# Minibinder mutations against Psychrobacter Rhs

A loop tryptophan is the most distinctive residue of this site on the type IV secretion protein Rhs from Psychrobacter. The site also includes a helical stretch rich in hydrophobic side chains.

Target sequence: MSRKEIDCGNRHLTEKNNSDHKCIEVDAGRKLTSGEESLIKEMFGNNIDFKTVRIYNRKLWSKQKDTMAIAPNGSIYFAPKVHKKDFSLASDTSKHFFIHEMTHVWQHQNGQMVVLRAVSEQIFIEYPSQKLGLGHGAYKYELDQTKTLLDYGIEQQASIVADYWALKNGLHIELRNSIRATNRSEAYLTHYIIVVDEIIKK

Starting minibinder, 71 residues: MSIEEIKERLERKVSKGDPDAIELAFLMKEAAEGEDPNAKKELAEFLEKLRKENPTIYEDGKRLVDRFLGR

Predicted starting complex, target first:
Amino acid sequence: MSRKEIDCGNRHLTEKNNSDHKCIEVDAGRKLTSGEESLIKEMFGNNIDFKTVRIYNRKLWSKQKDTMAIAPNGSIYFAPKVHKKDFSLASDTSKHFFIHEMTHVWQHQNGQMVVLRAVSEQIFIEYPSQKLGLGHGAYKYELDQTKTLLDYGIEQQASIVADYWALKNGLHIELRNSIRATNRSEAYLTHYIIVVDEIIKK
Amino acid sequence: MSIEEIKERLERKVSKGDPDAIELAFLMKEAAEGEDPNAKKELAEFLEKLRKENPTIYEDGKRLVDRFLGR
Repeated sequence: MSRKEIDCGNRHLTEKNNSDHKCIEVDAGRKLTSGEESLIKEMFGNNIDFKTVRIYNRKLWSKQKDTMAIAPNGSIYFAPKVHKKDFSLASDTSKHFFIHEMTHVWQHQNGQMVVLRAVSEQIFIEYPSQKLGLGHGAYKYELDQTKTLLDYGIEQQASIVADYWALKNGLHIELRNSIRATNRSEAYLTHYIIVVDEIIKK
Repeated sequence: MSIEEIKERLERKVSKGDPDAIELAFLMKEAAEGEDPNAKKELAEFLEKLRKENPTIYEDGKRLVDRFLGR
């Protein structure tokens, strides 16, 4: 919580701290950019309160992997290697990653226990699947038109929403968690619409 | 206190940004995933640290680890 935890990517120098630190940034992390807000509104409409969201260009804890972001409390901590100053100007893969994490922000704002639900689901879904040789992770999913988004696991929901964004926009990024990743048909996009839109837009 | 009540209590601490609660939760997640062969060792070491430095979170964490990861 001190200024000493500020990352080095964005310099907001003060007279008192420039010589003692690699860089100084505002204590509270950055707000979403207008481009980032527009990107997320495409998927969620007005169902995320952006004013409460902060983006940190730092690991939350020392063993966070260099390729990881975590969204434990309605804000997002990106490891510096994967942080972008504005995800709306970044690659489609980075936007997909950002939308995944912002879905956890939405889940948090809707009262879900994002982190501990993820732990429980890893134990109860992943372990039986591995024992039976099915290879399914807590992230892998196959859409079922009889379900809504909330019927899926917490990480599956975030994968579904990010994948839907990629398909909706005709993007050719890899959908690693979809069991039907090669199906790009309009009929398959309709499955995402049925499962997702009414839930994330109200 | 039920396991569900302990999960809710720990989640509230995670939501408030408690660094011990957050590290515990992610170490449990990594241990449950089974991909990192050191994950269970790291969790056990962190629990031992908590036993001394943050007994309240230790007690909640041990209950969850025993229930979900210790059989």

Every structure and every effect on binding described here was computed rather than measured. A script chose the mutations and applied them to the incumbent, the best design so far.

## Design 1: Phe26 to Arg, Leu69 to Tyr

With Phe26 to Arg and Leu69 to Tyr in place, predicted binding fell. The mutations put a charge on binder helix 2 and a larger, more polar side chain on helix 4. Neither this design nor the start could be placed reliably on the target, so contacts offered no explanation.

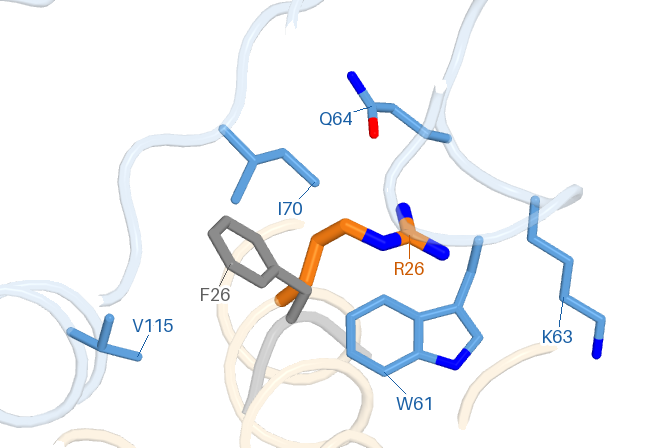
Phe26 to Arg, with the old side chain gray, the new one orange, and target residues including Trp61, Ile70 and Val115 blue. These views use one predicted model apiece and draw its polar contacts as dashes; the description keeps to bonds found in a majority of the models.

## Design 2: Val14 to Ser, Ser15 to His

The bottom line on Val14 to Ser and Ser15 to His was poorer predicted binding. Helix 1 lost a hydrophobic side chain and gained an imidazole beside it, but the binding mode remained uncertain, as did the cause. The start stayed the incumbent.

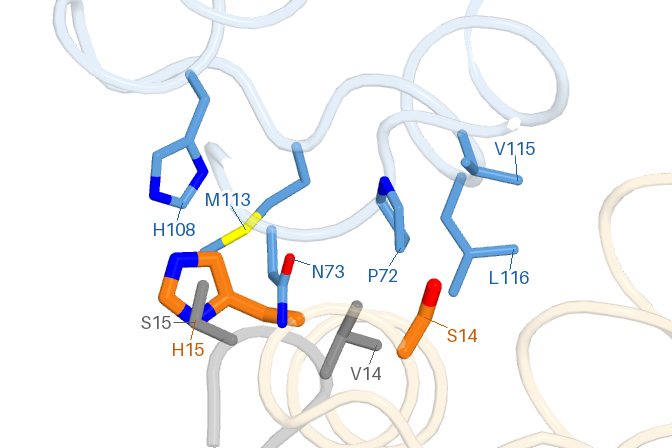
Val14 to Ser and Ser15 to His, with target Pro72, Asn73, His108 and Val115.

## Design 3: Glu11 to Asp, Phe68 to Trp

The design with Glu11 to Asp and Phe68 to Trp was predicted to bind the target far better. A well-defined complex emerged. On helix 1, the shorter acid Asp11 lay against target Met113 and Leu116, while Trp68 on helix 4 met target Ile123, Phe124 and Tyr127. The broad indole plausibly suited that hydrophobic patch, although neither mutation was tested alone. Both were carried forward.

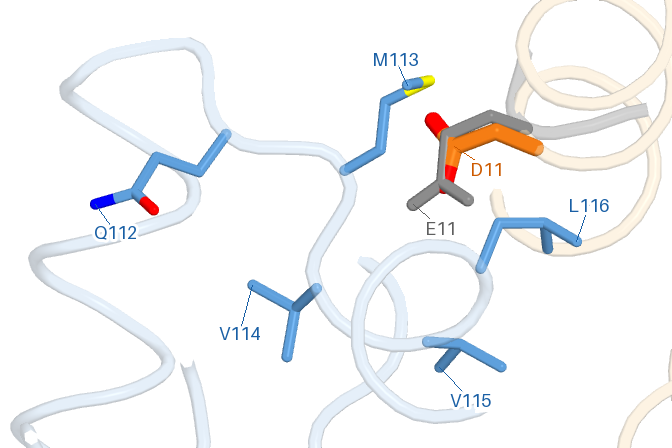
Glu11 to Asp, with target Gln112 through Leu116.

## Design 4: Leu10 to Thr, Asp11 to Met

The modelled complex with Leu10 to Thr and Asp11 to Met was far weaker than the incumbent's. Binder Leu10 had rested on target Leu116, and Asp11 on target Met113 and Leu116. Now no dependable placement remained. Threonine is less hydrophobic than leucine and less suited to a helix, but either change could have been responsible.

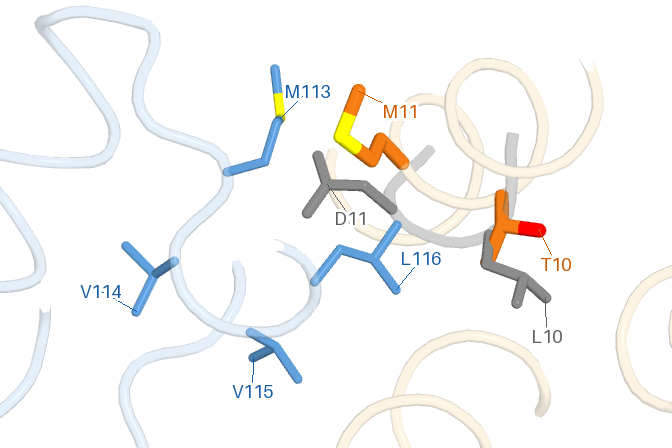
Leu10 to Thr and Asp11 to Met, with target Met113 through Leu116.

## Design 5: Glu8 to Phe, Ala25 to Tyr

The consequence of Glu8 to Phe and Ala25 to Tyr was a large loss in predicted binding. Glu8 on helix 1 had contacted target Met113, and Ala25 on helix 2 had grazed target Val115 and Val119. With the two aromatic rings added, the binder's position became uncertain. Tyrosine may have crowded a space that suited alanine.

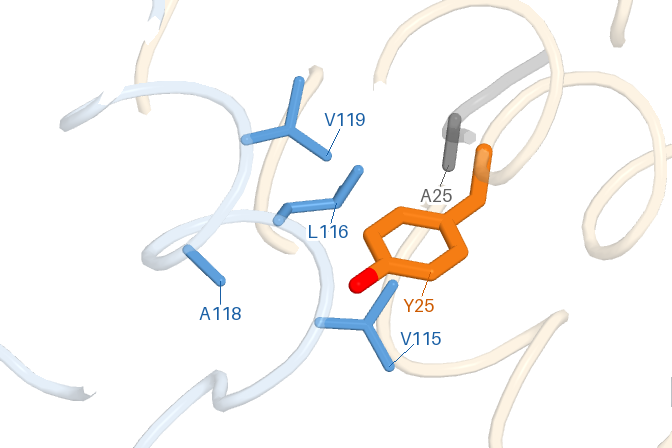
Ala25 to Tyr, with target Val115, Leu116, Ala118 and Val119.

## Design 6: Glu8 to Asp, Leu10 to Ser

When Glu8 to Asp and Leu10 to Ser were introduced, the computed verdict was severe impairment. The original helix 1 residues had met target Met113 and Leu116, respectively, and their replacement left no clear binding mode. As in design 4, a large loss accompanied a small polar residue at binder position 10.

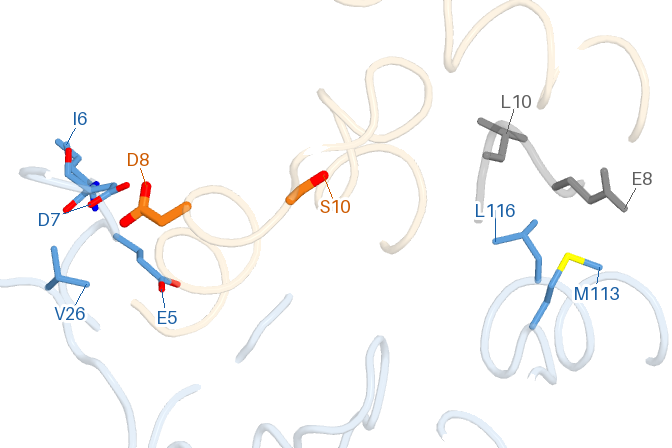
Glu8 to Asp and Leu10 to Ser, laid onto the earlier design's pose, with target Met113 and Leu116.

## Design 7: Phe26 to Val, Lys29 to Glu

With Phe26 to Val and Lys29 to Glu in place, predicted binding fell sharply. On helix 2, Phe26 had nestled against target Trp61, Ile70 and Val115, while Lys29 lay along target Gln122 and hydrogen-bonded to target Tyr139. The new complex was poorly defined. Removing the ring, reversing the charge, or both could explain this.

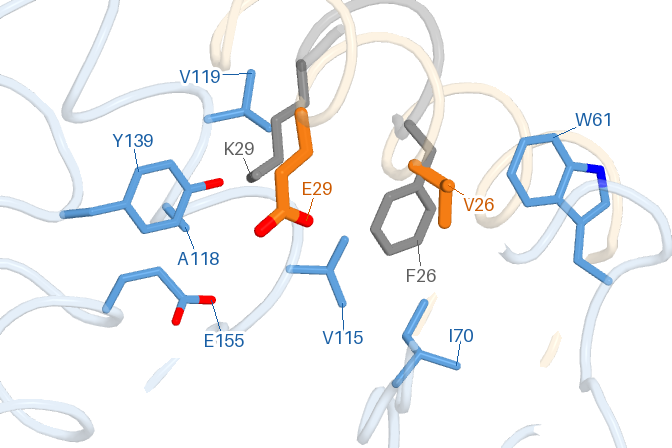
Phe26 to Val and Lys29 to Glu, with target Trp61, Ile70, Val115, Tyr139 and Glu155.

## Design 8: Lys7 to Leu, Asp11 to Leu

The bottom line on Lys7 to Leu and Asp11 to Leu was much poorer predicted binding. Binder Lys7 had hydrogen-bonded to target Ser120, and Asp11 had touched target Met113 and Leu116. The double leucine design found no reliable position, suggesting that helix 1 needed something other than added hydrophobicity.

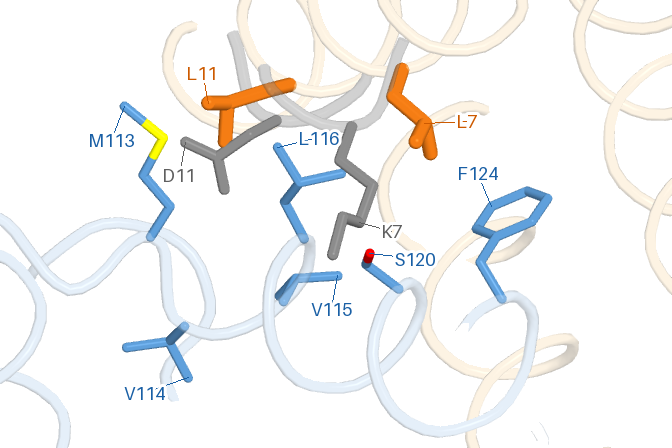
Lys7 to Leu and Asp11 to Leu, with target Met113, Leu116 and Ser120.

## Design 9: Ser15 to Asn, Lys41 to Arg

The design with Ser15 to Asn and Lys41 to Arg was expected to bind worse. On helix 1, position 15 exchanged a backbone hydrogen bond to target Asn73 for packing against target His108. Position 41 on helix 3 made no lasting contact in either form.

Binder Val14 shifted from target Val115 and Leu116 to Pro72, and binder Met28 lost target Ile123. Those losses apparently outweighed the gains, which included a salt bridge from binder Lys29 to target Glu155.

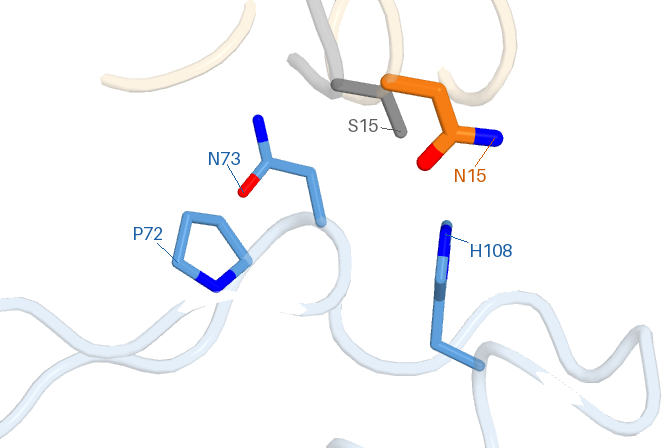
Ser15 to Asn, with target Pro72, Asn73 and His108.

## Design 10: Leu27 to Val, Arg67 to Asn

The modelled complex with Leu27 to Val and Arg67 to Asn was less tight than the incumbent's. Val27 on helix 2 kept the contact with target Trp61, but Asn67 on helix 4 only brushed target Phe124, where arginine had packed. Binder Lys7 and Met28 also lost packing against target Ser120 and Ile123, respectively. Thinner coverage of the target helix may explain the decline.

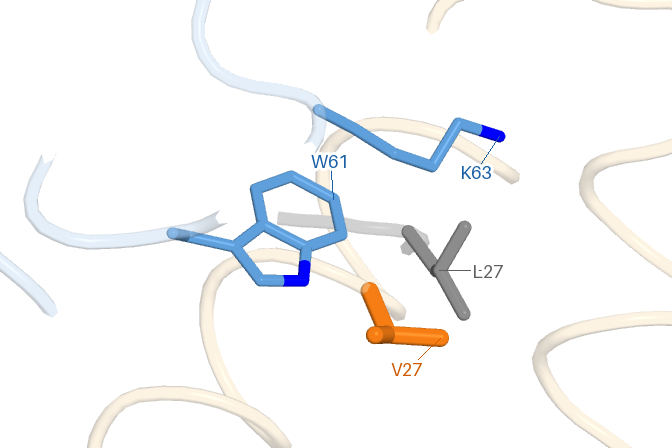
Leu27 to Val, with target Trp61 and Lys63.

## Design 11: Glu8 to Asp, Glu33 to Asp

Glu8 to Asp and Glu33 to Asp brought a predicted loss in binding. Binder Asp8 still met target Met113, but loop residue Asp33 only skimmed target Gln122 and His136, whereas glutamate had rested on Gln122. Shorter reach may have mattered. Because Asp8 allowed a defined complex here, Ser10 became the likelier cause of the large loss in design 6.

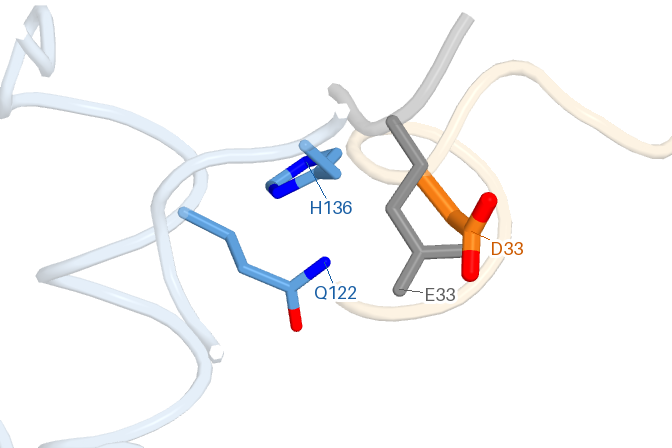
Glu33 to Asp, with target Gln122 and His136.

## Design 12: Val14 to Ile, Glu33 to Asn

When Val14 to Ile and Glu33 to Asn were introduced, the computed verdict was improvement. Binder Ile14 kept valine's contacts with target Val115 and Leu116, while Asn33 scarcely reached target Gln122. Binder Lys29 gained target Ala118 and Val119, and binder Trp68 also reached Val119. Binder Lys7 lost target Ser120, and binder Leu10 lost target Leu116.

Isoleucine may have filled the hydrophobic patch better, though removing the loop charge could also have helped. Both mutations entered the incumbent.

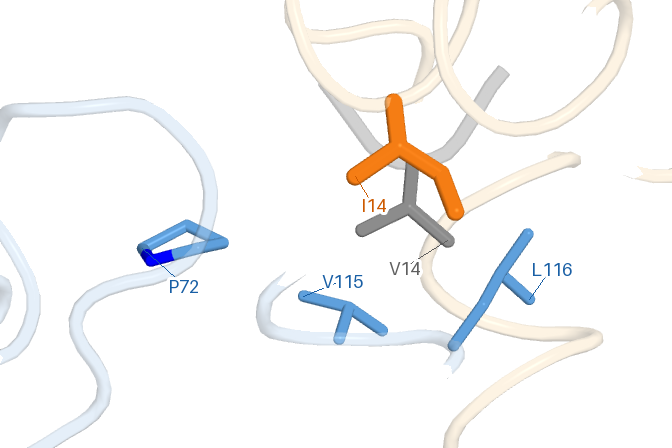
Val14 to Ile, with target Pro72, Val115 and Leu116.

## Design 13: Lys7 to Met, Phe26 to Tyr

With Lys7 to Met and Phe26 to Tyr in place, predicted binding stayed about level. Binder Met7 settled against target Met113 and Leu116, which lysine had only grazed. Binder Tyr26 kept target Trp61 and Ile70 and added Pro72 and Val115. However, binder Glu23 and Leu27 lost packing against target Trp61, and binder Ile14 traded target Val115 for Pro72. Gains and losses may have cancelled, and neither mutation was kept.

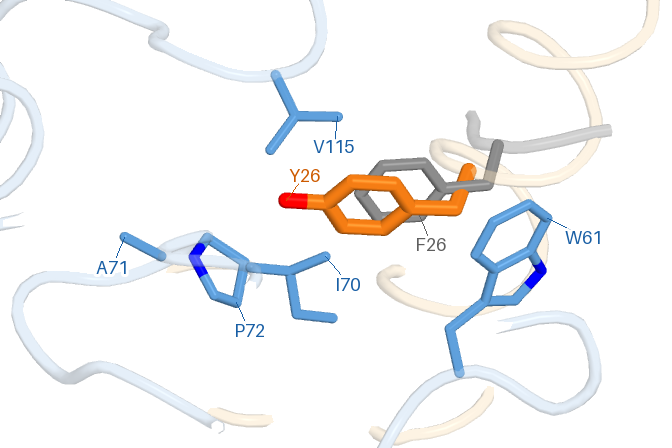
Phe26 to Tyr, with target Trp61, Ile70, Ala71, Pro72 and Val115.

## Design 14: Ile14 to Leu, Phe26 to Tyr

The bottom line on Ile14 to Leu and Phe26 to Tyr was improved predicted binding. Binder Leu14 retained target Val115 and Leu116, and Tyr26 added target Val115 to Trp61 and Ile70. New hydrogen bonds joined binder Glu23 to target Ser62 and the backbone of binder Ala32 to target Gln122, although Glu23 and Leu27 again stopped packing against target Trp61.

Tyr26 had brought no net gain alongside Met7, so the benefit may have come from helix-friendly leucine or from the pairing. Both mutations were carried forward.

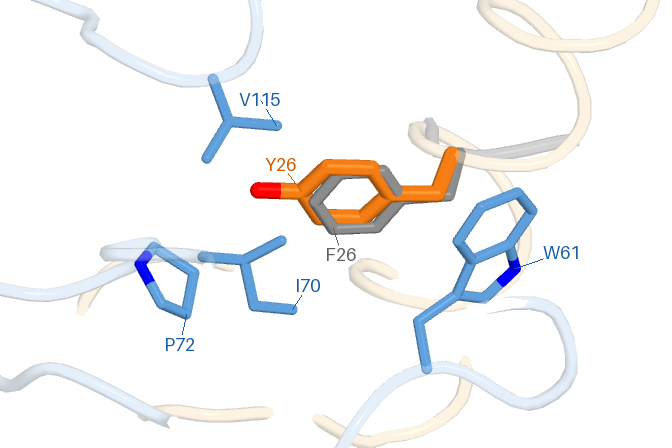
Phe26 to Tyr, with target Trp61, Ile70, Pro72 and Val115.

## Design 15: Asp11 to Tyr, Leu27 to Val

The modelled complex with Asp11 to Tyr and Leu27 to Val was far weaker than the incumbent's. Binder Asp11 had rested on target Met113, and Leu27 had lightly touched target Trp61 and Lys63. No trustworthy placement survived. Val27 had allowed a defined complex in design 10, making the bulky Tyr11 the stronger suspect.

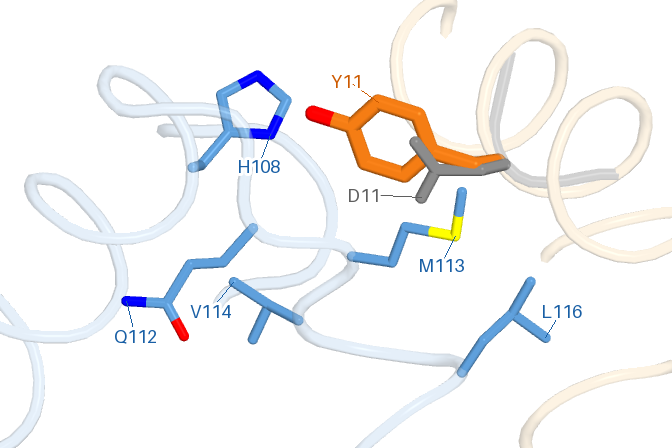
Asp11 to Tyr, laid onto the earlier design's pose, with target His108, Met113 and Leu116.

## What the target wants from a binder

Design 14 was the best overall, with a confidently modelled interface and far better predicted binding than the start. It carried Glu11 to Asp, Val14 to Leu, Phe26 to Tyr, Glu33 to Asn and Phe68 to Trp.

Final sequence: MSIEEIKERLDRKLSKGDPDAIELAYLMKEAANGEDPNAKKELAEFLEKLRKENPTIYEDGKRLVDRWLGR

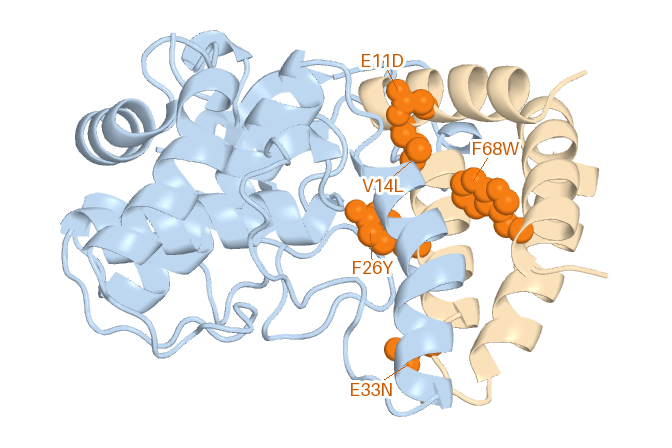
The whole final complex, with the target pale blue, the binder pale orange, and side chains that differ from the start as orange spheres.

The predictions favored hydrophobic coverage of the target helix. A large aromatic at binder position 68 covered target Val119, Ser120, Ile123 and Phe124, supported by binder Met28 and Leu69. An aliphatic residue at position 14, leucine in the best design, met target Val115 and Leu116. An aromatic at position 26 bridged that helix and the target's loop residues Trp61 and Ile70.

Around this core, the favored designs kept a short acid at position 11 against target Met113 and a long lysine at position 29 along target Ala118, Val119 and Gln122. The best also had hydrogen bonds to target Ser62 and Gln122, and salt bridges from binder Asp36 and Glu42 to target Lys63.

The predictions argued against small polar residues at binder position 10, larger hydrophobic or aromatic residues at 11, aromatics at 8 and 25 together, and losing the ring at 26 while reversing the charge at 29. Because every design changed two residues, each single-position preference remains an inference.